# Side-chain changes in a nanobody against a uracil-DNA glycosylase-like protein

The starting design is a nanobody (VHH) that sits across a helical patch and the neighbouring loops of a uracil-DNA glycosylase-like domain-containing protein from Sphingomonadaceae. All structures and effects on binding described here come from computation rather than measurement.

Target sequence: MDDPANPDLLADITGALDWWRDAGVDYHFLDEPREWLTPPEAPVDERGLPERRPARAPAAPAEPEVARIGADALPRDLDAFAPWWLAEPLLDDGNTAGRIAPTGPRGAKLMVLVEEPEAEDSDALLSGPQGRLLDAMLAAFGIQREAIYLASALPRHTPAPDWSALIERGIGQVVAHHIALAAPERLLVFGGNILPLIGHELPQRPAVLRQFNQEERTIPMLASWGLTALMRQPRAKPVLWRAWLEWTAA

Starting nanobody sequence: QVQLQESGGGLVQAGGSLRLSCAVSGSLSDIYDVGWYRQAPGKQREFVASIINSGRTYYRDSVKGRFTISRDNAKNTVYLQMNSLKPEDTAVYYCNALKIIYGRYVRAEQYWGQGTQVTVSS

The two are predicted to dock like this:
Amino acid sequence: MDDPANPDLLADITGALDWWRDAGVDYHFLDEPREWLTPPEAPVDERGLPERRPARAPAAPAEPEVARIGADALPRDLDAFAPWWLAEPLLDDGNTAGRIAPTGPRGAKLMVLVEEPEAEDSDALLSGPQGRLLDAMLAAFGIQREAIYLASALPRHTPAPDWSALIERGIGQVVAHHIALAAPERLLVFGGNILPLIGHELPQRPAVLRQFNQEERTIPMLASWGLTALMRQPRAKPVLWRAWLEWTAA
Amino acid sequence: QVQLQESGGGLVQAGGSLRLSCAVSGSLSDIYDVGWYRQAPGKQREFVASIINSGRTYYRDSVKGRFTISRDNAKNTVYLQMNSLKPEDTAVYYCNALKIIYGRYVRAEQYWGQGTQVTVSS
Repeated sequence: MDDPANPDLLADITGALDWWRDAGVDYHFLDEPREWLTPPEAPVDERGLPERRPARAPAAPAEPEVARIGADALPRDLDAFAPWWLAEPLLDDGNTAGRIAPTGPRGAKLMVLVEEPEAEDSDALLSGPQGRLLDAMLAAFGIQREAIYLASALPRHTPAPDWSALIERGIGQVVAHHIALAAPERLLVFGGNILPLIGHELPQRPAVLRQFNQEERTIPMLASWGLTALMRQPRAKPVLWRAWLEWTAA
Repeated sequence: QVQLQESGGGLVQAGGSLRLSCAVSGSLSDIYDVGWYRQAPGKQREFVASIINSGRTYYRDSVKGRFTISRDNAKNTVYLQMNSLKPEDTAVYYCNALKIIYGRYVRAEQYWGQGTQVTVSS
């Protein structure tokens, strides 16, 4: 078991604090760990946690198979997924403009899943402010962006999406199938609206460890508040960083 | 380069039928799908129907059962048969072709025709 006083762990903590400054947020080093036991004051989050609730319609369970989105309707391998994603009219109202394909290798050590592309994305996911925060975090994690599998739950930037309607359309089955095709060793999810799509409860903290289960396969999952919420609430970043260190400790 | 030429639009009474044609020319080898979109005044362009290279077809819910998309590979032409037309179907109808471009990033490239007016009177 790794020792918290290990010099390598201290260097990791120092690197993580630098990415806070890259996000342009003002923060103080937390020198009183017990302050973390007190719930932080969080503003109302228009796209994040904890204000999001599923509609009265049931959460999108992973088990129901909508015939249109079942195995026969979905691509059978990862190489076919991006063309399908970019062109499939039934993913939304048939609007293919502005859709952004996932990137990265099959079997990546880390898959990163966000709710949607940024408004300024054109060729690649997360080319704007959220992308800059992600890059700072990946640098602190010691991971190159090119080594991750990066995907979104929605194919294009969609202000104020109707997540209940998307669950009923079967987008959850698409997301679960996508994860299975990408076959990552670990899954990092940014955004609480993704969790009901894949059969999980909304997280009550900025970061929680879960497991994604598909058939007989289990993938360790770290679920985080969305990148936009992390930018607005700097106190959530140390919680995520600590969860990452615990998750990846050998 | 892909060029698309629509034809077959016009004025028709509610309950009537029209057949739109989209002749596709140029570099055809990498087209993933061909489809129809429409735009009514003051509204955003919306999907109507598409046919992919395997022959599978897709329809907007509001036109299912009334519209049929088909393809004649010998003529490189895609058709939209529109039956039981309603005033709500009034719009400029655009043909669209979508290619998938493989490079550093996988992306879609879309080509549009100039549009053909369909007007359904009550």

Numbering is sequential along each chain and follows no antibody scheme. The nanobody's CDR3 covers a nonpolar helical stretch of the target, with Val106 on Ala82, Tyr102 on Pro83, Ile100 on Pro83 and Leu86, Ala108 on Leu86, and Leu98 on Ala87. Tyr32 of CDR1 also meets target Pro83 and Ala87, while Tyr58 of CDR2 rests on Pro89 and Leu90.

From the framework, Phe47 lies against target Pro89 and Gly94, and Tyr37 hydrogen-bonds to the Gly94 backbone. CDR3 also reaches the target's loops, where Gln110 hydrogen-bonds to Thr96 and Tyr105 spans Thr103, Asp123 and Ala124. This design is the first baseline.

## Leu98Trp

Leu98Trp in CDR3 is predicted to weaken binding greatly. The leucine rests against target Ala87, whereas the tryptophan design cannot be placed reliably on the target. The indole ring is probably too large for the space beside the helix, and the leucine stays.

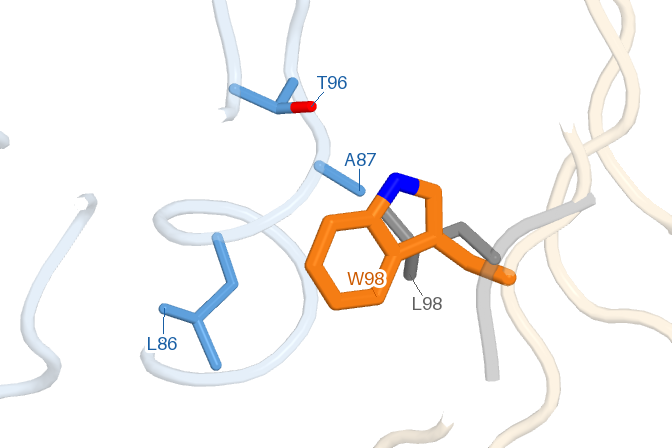
Leu98Trp is overlaid on the baseline pose, with the old side chain in gray, the new one in orange, and target Leu86, Ala87 and Thr96 in blue. Here and below, any dashes link polar atoms that lie close in one sampled model; the text goes by what most predictions agree on, which may be fewer bonds.

## Arg107Gln

With Arg107Gln in CDR3, predicted affinity is essentially unchanged. The arginine only grazes target Leu86 and Asp123, while the glutamine lies against Asp123 and hydrogen-bonds to it. The nanobody shifts, and its Gln110 gains a hydrogen bond to the target's Thr96 backbone. These bonds may do little more than replace bonds to water. The change is not kept.

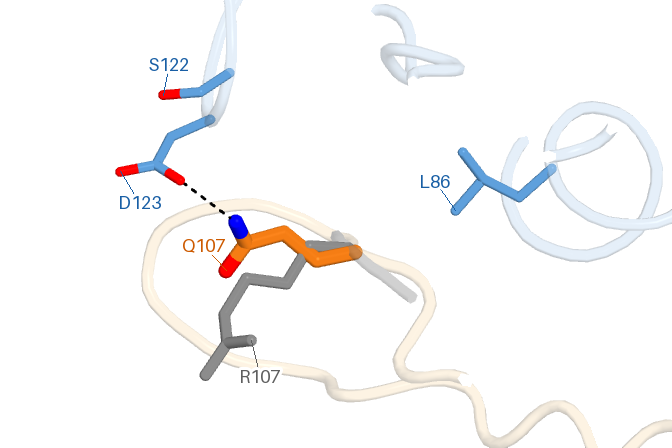
Arg107Gln is shown with target Leu86, Ser122 and Asp123.

## Tyr32Phe and Val106Glu

The design combining Tyr32Phe in CDR1 with Val106Glu in CDR3 underperforms the baseline in silico by a wide margin. The original side chains cover target Ala82, Pro83 and Ala87, and no dependable binding mode emerges for their replacements. A carboxylate beside nonpolar Ala82 could be costly, but its effect cannot be separated from the loss of the tyrosine hydroxyl. Neither change is retained.

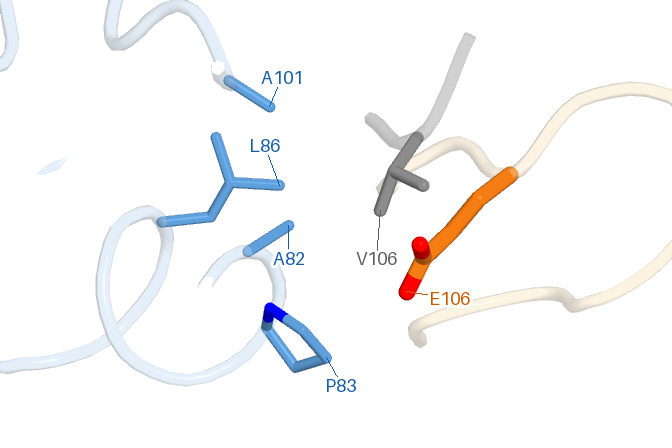
Val106Glu is overlaid on the baseline pose near target Ala82, Pro83, Leu86 and Ala101.

## Leu98Ile

Leu98Ile is predicted to strengthen binding. The isoleucine keeps the contact with target Ala87 and also reaches Thr96. The nanobody repositions, and its Gln110 adds a hydrogen bond to the Thr96 backbone. Because the two side chains are isomers, the gain probably reflects shape, with a branch nearer the backbone fitting better between the target's helix and loop. This design becomes the baseline.

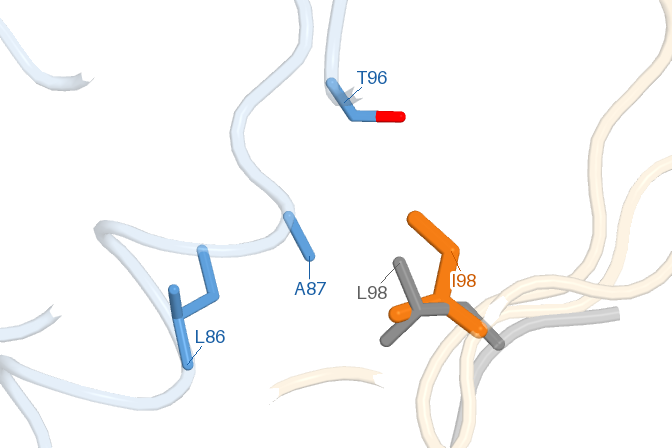
Leu98Ile is shown with target Leu86, Ala87 and Thr96.

## Asp33Glu and Ile52Thr

Predicted affinity is higher with Asp33Glu in CDR1 and Ile52Thr in CDR2. The aspartate only brushes target Ala87, whereas the glutamate, longer by a methylene group, settles against Pro89. Neither residue at nanobody position 52 holds a lasting contact with the target. The extra reach at position 33 is a plausible cause, although the pair does not isolate it. Both changes enter the baseline.

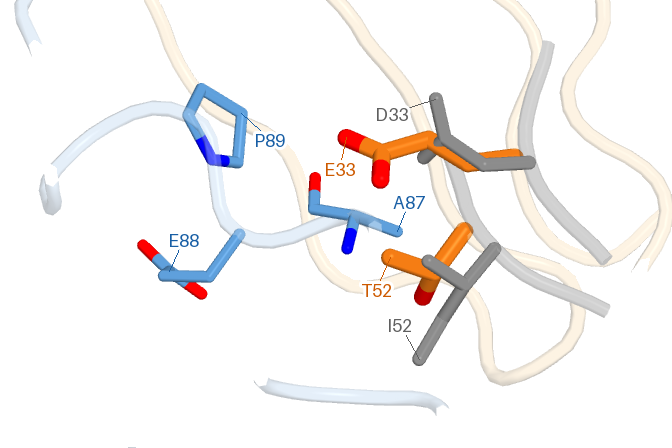
Asp33Glu and Ile52Thr are shown with target Ala87, Glu88 and Pro89.

## Tyr32Met and Tyr105His

Together, Tyr32Met in CDR1 and Tyr105His in CDR3 give a much lower predicted affinity. Methionine only skims target Pro83 and Ala87, which the tyrosine covers. Histidine retains target Ala124 but gives up Thr103 and Asp123, and the nanobody moves. Both sites lose packing supplied by a broad aromatic ring, so either could account for the decline. The baseline stands.

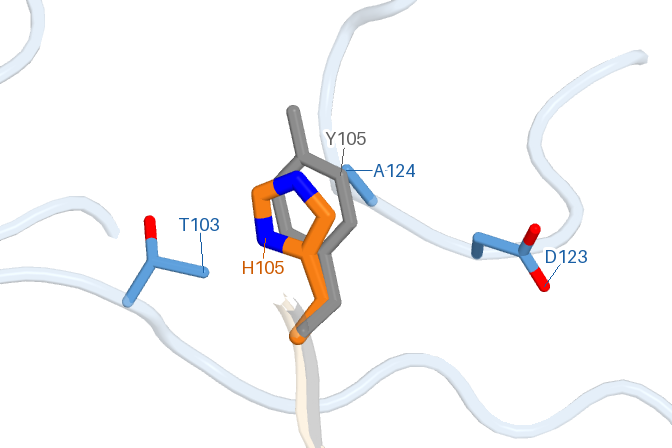
Tyr105His is shown with target Thr103, Asp123 and Ala124.

## Glu33Pro

Glu33Pro in CDR1 underperforms markedly in silico. Proline keeps the glutamate's contact with target Pro89 and adds Ala87 and Thr96, and nanobody Thr52 now meets Pro89. However, nanobody Tyr32 leaves target Pro83, and Tyr37 loses both its packing and its hydrogen bond at Gly94. Proline's constrained backbone may displace these neighbours at a cost that exceeds the local gains. The glutamate stays.

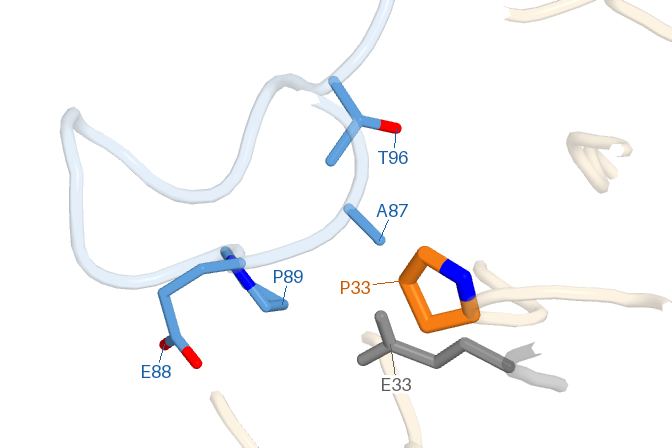
Glu33Pro is shown with target Ala87, Glu88, Pro89 and Thr96.

## Tyr58Phe and Ile100Leu

Tyr58Phe in CDR2, paired with Ile100Leu in CDR3, is predicted to weaken binding sharply. In the current baseline, Tyr58 hydrogen-bonds to target Glu88 and lies along Glu88, Pro89 and Leu90, while Ile100 covers Pro83 and Leu86. The new design's placement is too uncertain to assign contacts. The missing hydroxyl, the relocated branch or both may be responsible, and the pair is set aside.

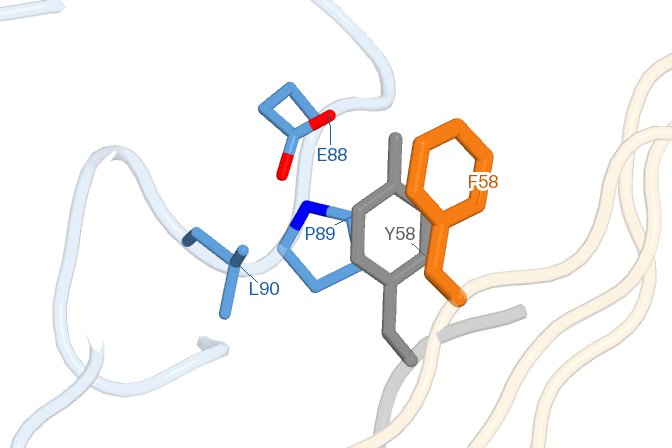
Tyr58Phe is shown with target Glu88, Pro89 and Leu90.

## Tyr102Met

The CDR3 change Tyr102Met performs on a par with the baseline in silico. The tyrosine rests on target Pro83, while the methionine finds no consistent partner. Elsewhere, nanobody Arg60 gains a salt bridge to target Glu65. Either the ring contributes little or the salt bridge offsets its loss. The baseline keeps Tyr102.

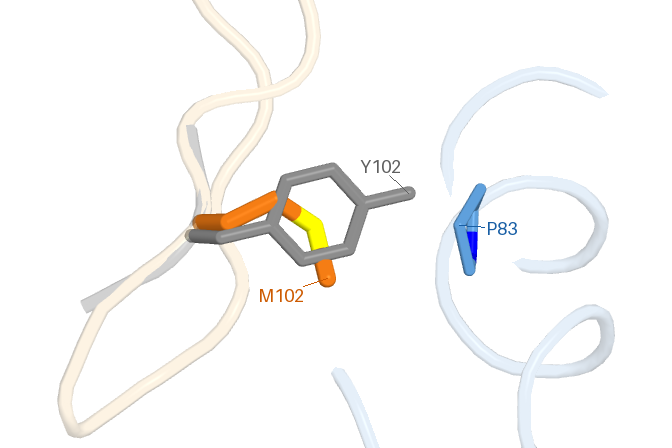
Tyr102Met is shown with target Pro83.

## Arg107Trp

Predicted affinity is lower with Arg107Trp in CDR3. Tryptophan retains the arginine's glancing contact with target Leu86 but not that with Asp123, and nanobody Tyr37 no longer presses against Gly94. Since neutral glutamine is tolerated here on an earlier baseline, unproductive bulk is a likelier cause than the loss of charge. The change is dropped.

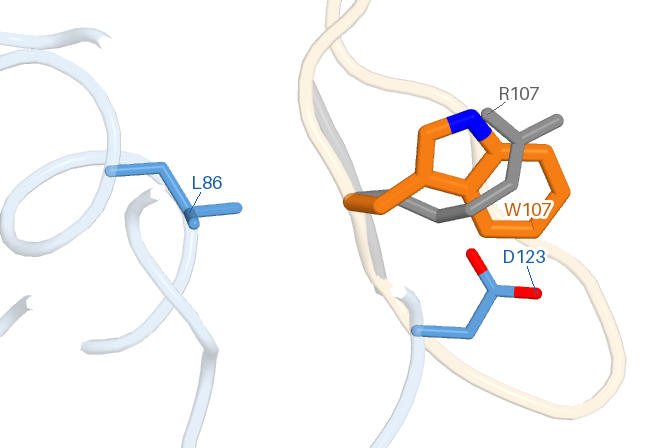
Arg107Trp is shown with target Leu86 and Asp123.

## Tyr58Trp

Tyr58Trp in CDR2 underperforms the baseline in silico. Tryptophan still covers target Pro89 and Leu90 but loses both the hydrogen bond and the packing at Glu88. This suggests that the site favors a ring with a hydroxyl placed to reach the glutamate over a larger aromatic surface. The tyrosine is retained.

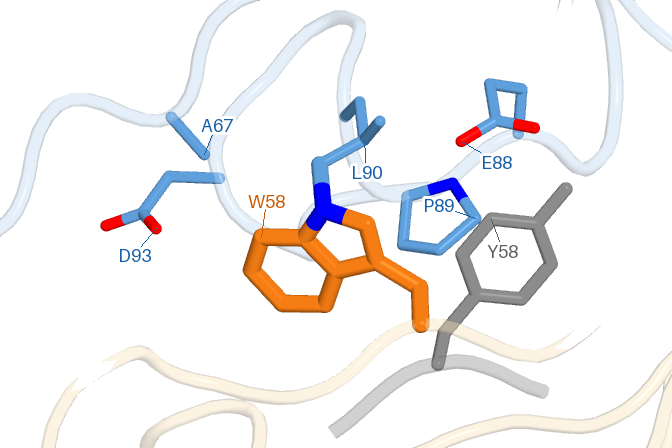
Tyr58Trp is shown with target Ala67, Glu88, Pro89, Leu90 and Asp93.

## Arg56Tyr and Ile98Ser

With Arg56Tyr in CDR2 and Ile98Ser in CDR3, predicted affinity is far lower. The tyrosine settles on target Ala73, where the arginine only grazes Asp72 and Ala73. Serine, however, loses target Thr96 and scarcely reaches Ala87, and nanobody Gln110 loses its bond to the Thr96 backbone. The contacts point toward an underfilled site at position 98, though the effects are not separated. Both changes are discarded.

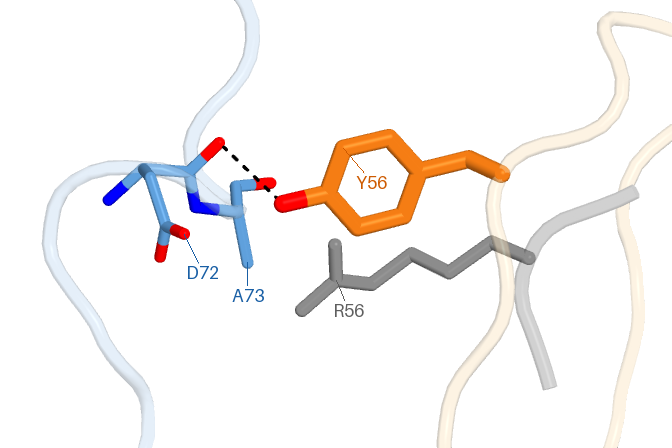
Arg56Tyr is shown with target Asp72 and Ala73.

## Gln110Leu

Gln110Leu in CDR3 outperforms the baseline in silico. The glutamine lies against target Thr96 and hydrogen-bonds to its side chain and backbone. Leucine gives up those bonds but fits against both Thr96 and Ala97. Burying the methyl groups of this loop may be worth more than polar bonds that compete with water. The change is carried into the new baseline.

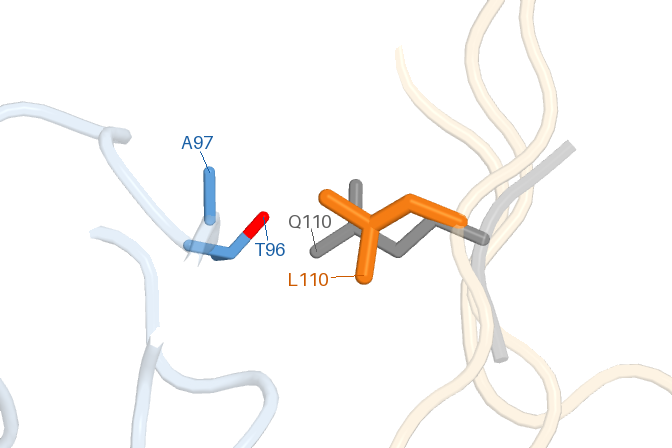
Gln110Leu is shown with target Thr96 and Ala97.

## Tyr58Phe and Leu110Gln

Combining Tyr58Phe with the reversion Leu110Gln is predicted to weaken binding greatly. Phenylalanine still lies along target Glu88, Pro89 and Leu90 but cannot hydrogen-bond to Glu88. Glutamine recovers its bonds to target Thr96 and loses Ala97, while nanobody Glu33 gains contact with Ala87. Undoing the favorable leucine probably explains part of the decline, and the missing hydroxyl may add to it. The baseline is unchanged.

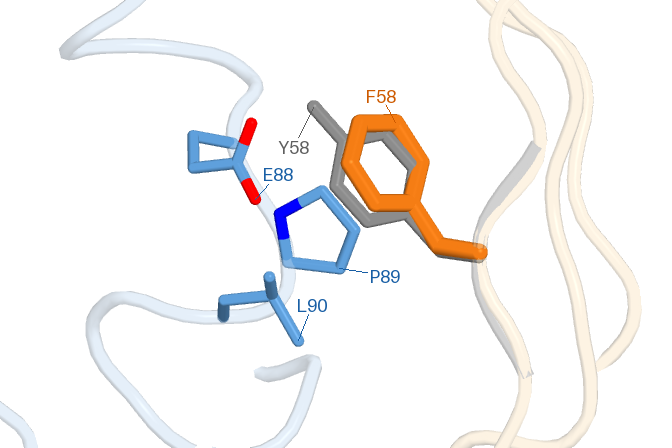
Tyr58Phe is shown near target Glu88, Pro89 and Leu90, with the baseline nanobody overlaid on the new pose.

## Tyr58Lys and Tyr102Asp

The design carrying Tyr58Lys in CDR2 and Tyr102Asp in CDR3 underperforms heavily in silico. It removes the rings that cover target Glu88 to Leu90 and Pro83, and modelling yields no trustworthy complex. Lysine could in principle pair with Glu88 but offers no flat face to Pro89, and aspartate would bring charge to nonpolar Pro83. Either mismatch could matter, and neither change is kept.

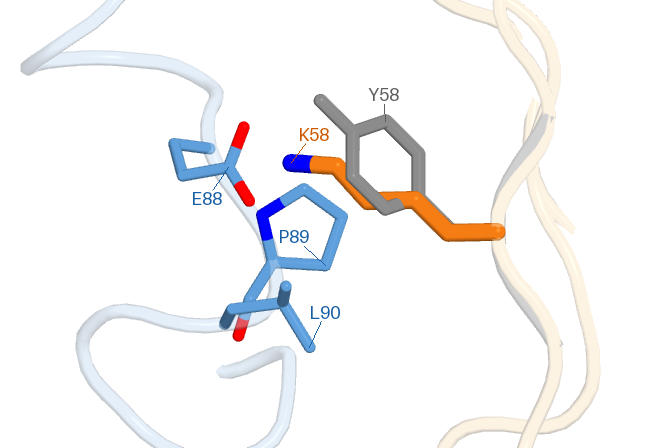
Tyr58Lys is overlaid on the baseline pose near target Glu88, Pro89 and Leu90.

## Ile98Ala

Predicted affinity is much lower with Ile98Ala in CDR3. Alanine loses target Thr96 and makes only marginal contact with Ala87. Nanobody Glu33 switches from target Pro89 to Ala87, and Tyr32 gains contact with Trp84. This single change supports the inference that a small side chain leaves the space between helix and loop underfilled. The isoleucine stays.

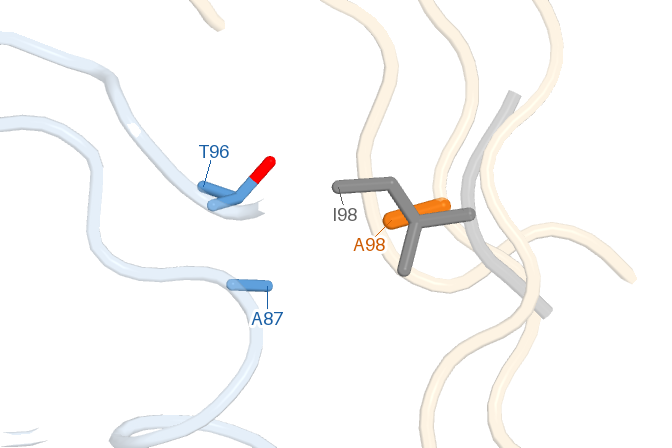
Ile98Ala is shown with target Ala87 and Thr96.

## Ile98Met and Tyr105Arg

The CDR3 changes Ile98Met and Tyr105Arg together are predicted to weaken binding severely. In the baseline, Ile98 bridges target Ala87 and Thr96, and Tyr105 spans Thr103, Asp123 and Ala124. The new design has no well-defined position on the target, so its contacts cannot explain the result. Long, flexible side chains may fit either site poorly. The pair is not adopted.

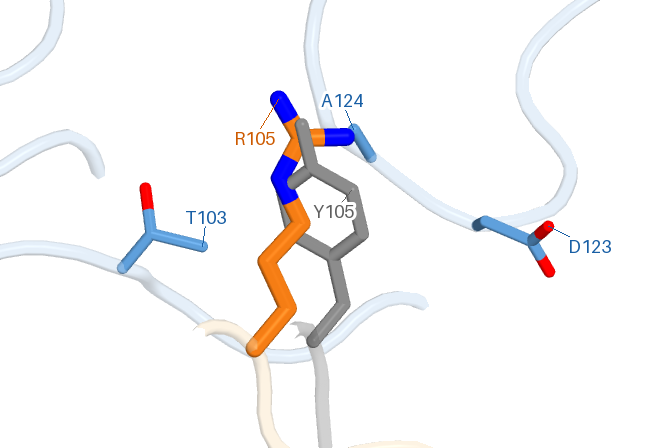
Tyr105Arg is overlaid on the baseline pose near target Thr103, Asp123 and Ala124.

## The design with Asp33Glu, Ile52Thr, Leu98Ile and Gln110Leu

The best design overall carries these four changes. It far outperforms the starting nanobody in silico, and its interface is modelled with confidence.

Final nanobody sequence: QVQLQESGGGLVQAGGSLRLSCAVSGSLSDIYEVGWYRQAPGKQREFVASITNSGRTYYRDSVKGRFTISRDNAKNTVYLQMNSLKPEDTAVYYCNAIKIIYGRYVRAELYWGQGTQVTVSS

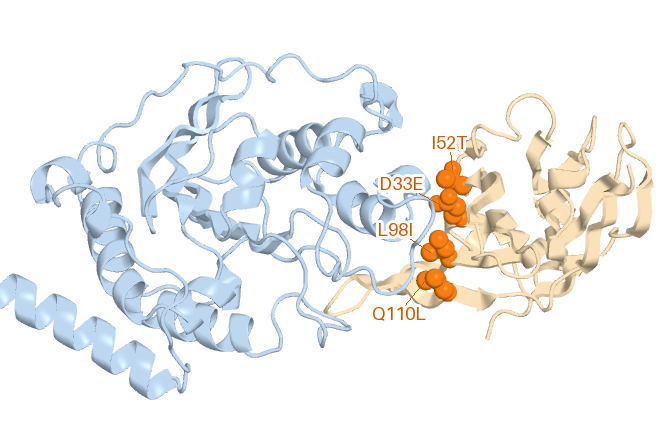
The final complex is shown with the target in pale blue, the nanobody in pale orange, and the side chains that differ from the start as orange spheres.

## What the target wants from a binder

The predictions favor close, largely nonpolar packing over the target's helical patch from Ala82 to Leu90 and its loop from Gly94 to Ala97. At nanobody position 98, they prefer a medium-sized, β-branched isoleucine between Ala87 and Thr96. At position 110, leucine against Thr96 and Ala97 does better than a hydrogen-bonding glutamine. Position 58 favors tyrosine, whose ring covers Pro89 and Leu90 while its hydroxyl reaches Glu88. Glu33, which meets target Pro89, is favored together with Thr52.

Nanobody Tyr32, Ile100, Val106 and Tyr105 appear worth preserving as aromatic or branched packing residues, although the evidence comes only from paired changes. Tyr37, Phe47 and Ala108 also line the interface but are untested. Methionine at 102 and glutamine at 107 are tolerated without predicted gain.

The predictions argue against very large or small residues at 98, proline at 33, and tryptophan at 58 or 107. More tentatively, they disfavor acidic side chains facing target Ala82 and Pro83. Added contacts alone do not ensure higher predicted affinity, which seems to depend on side chains fitting their sites without displacing their neighbours.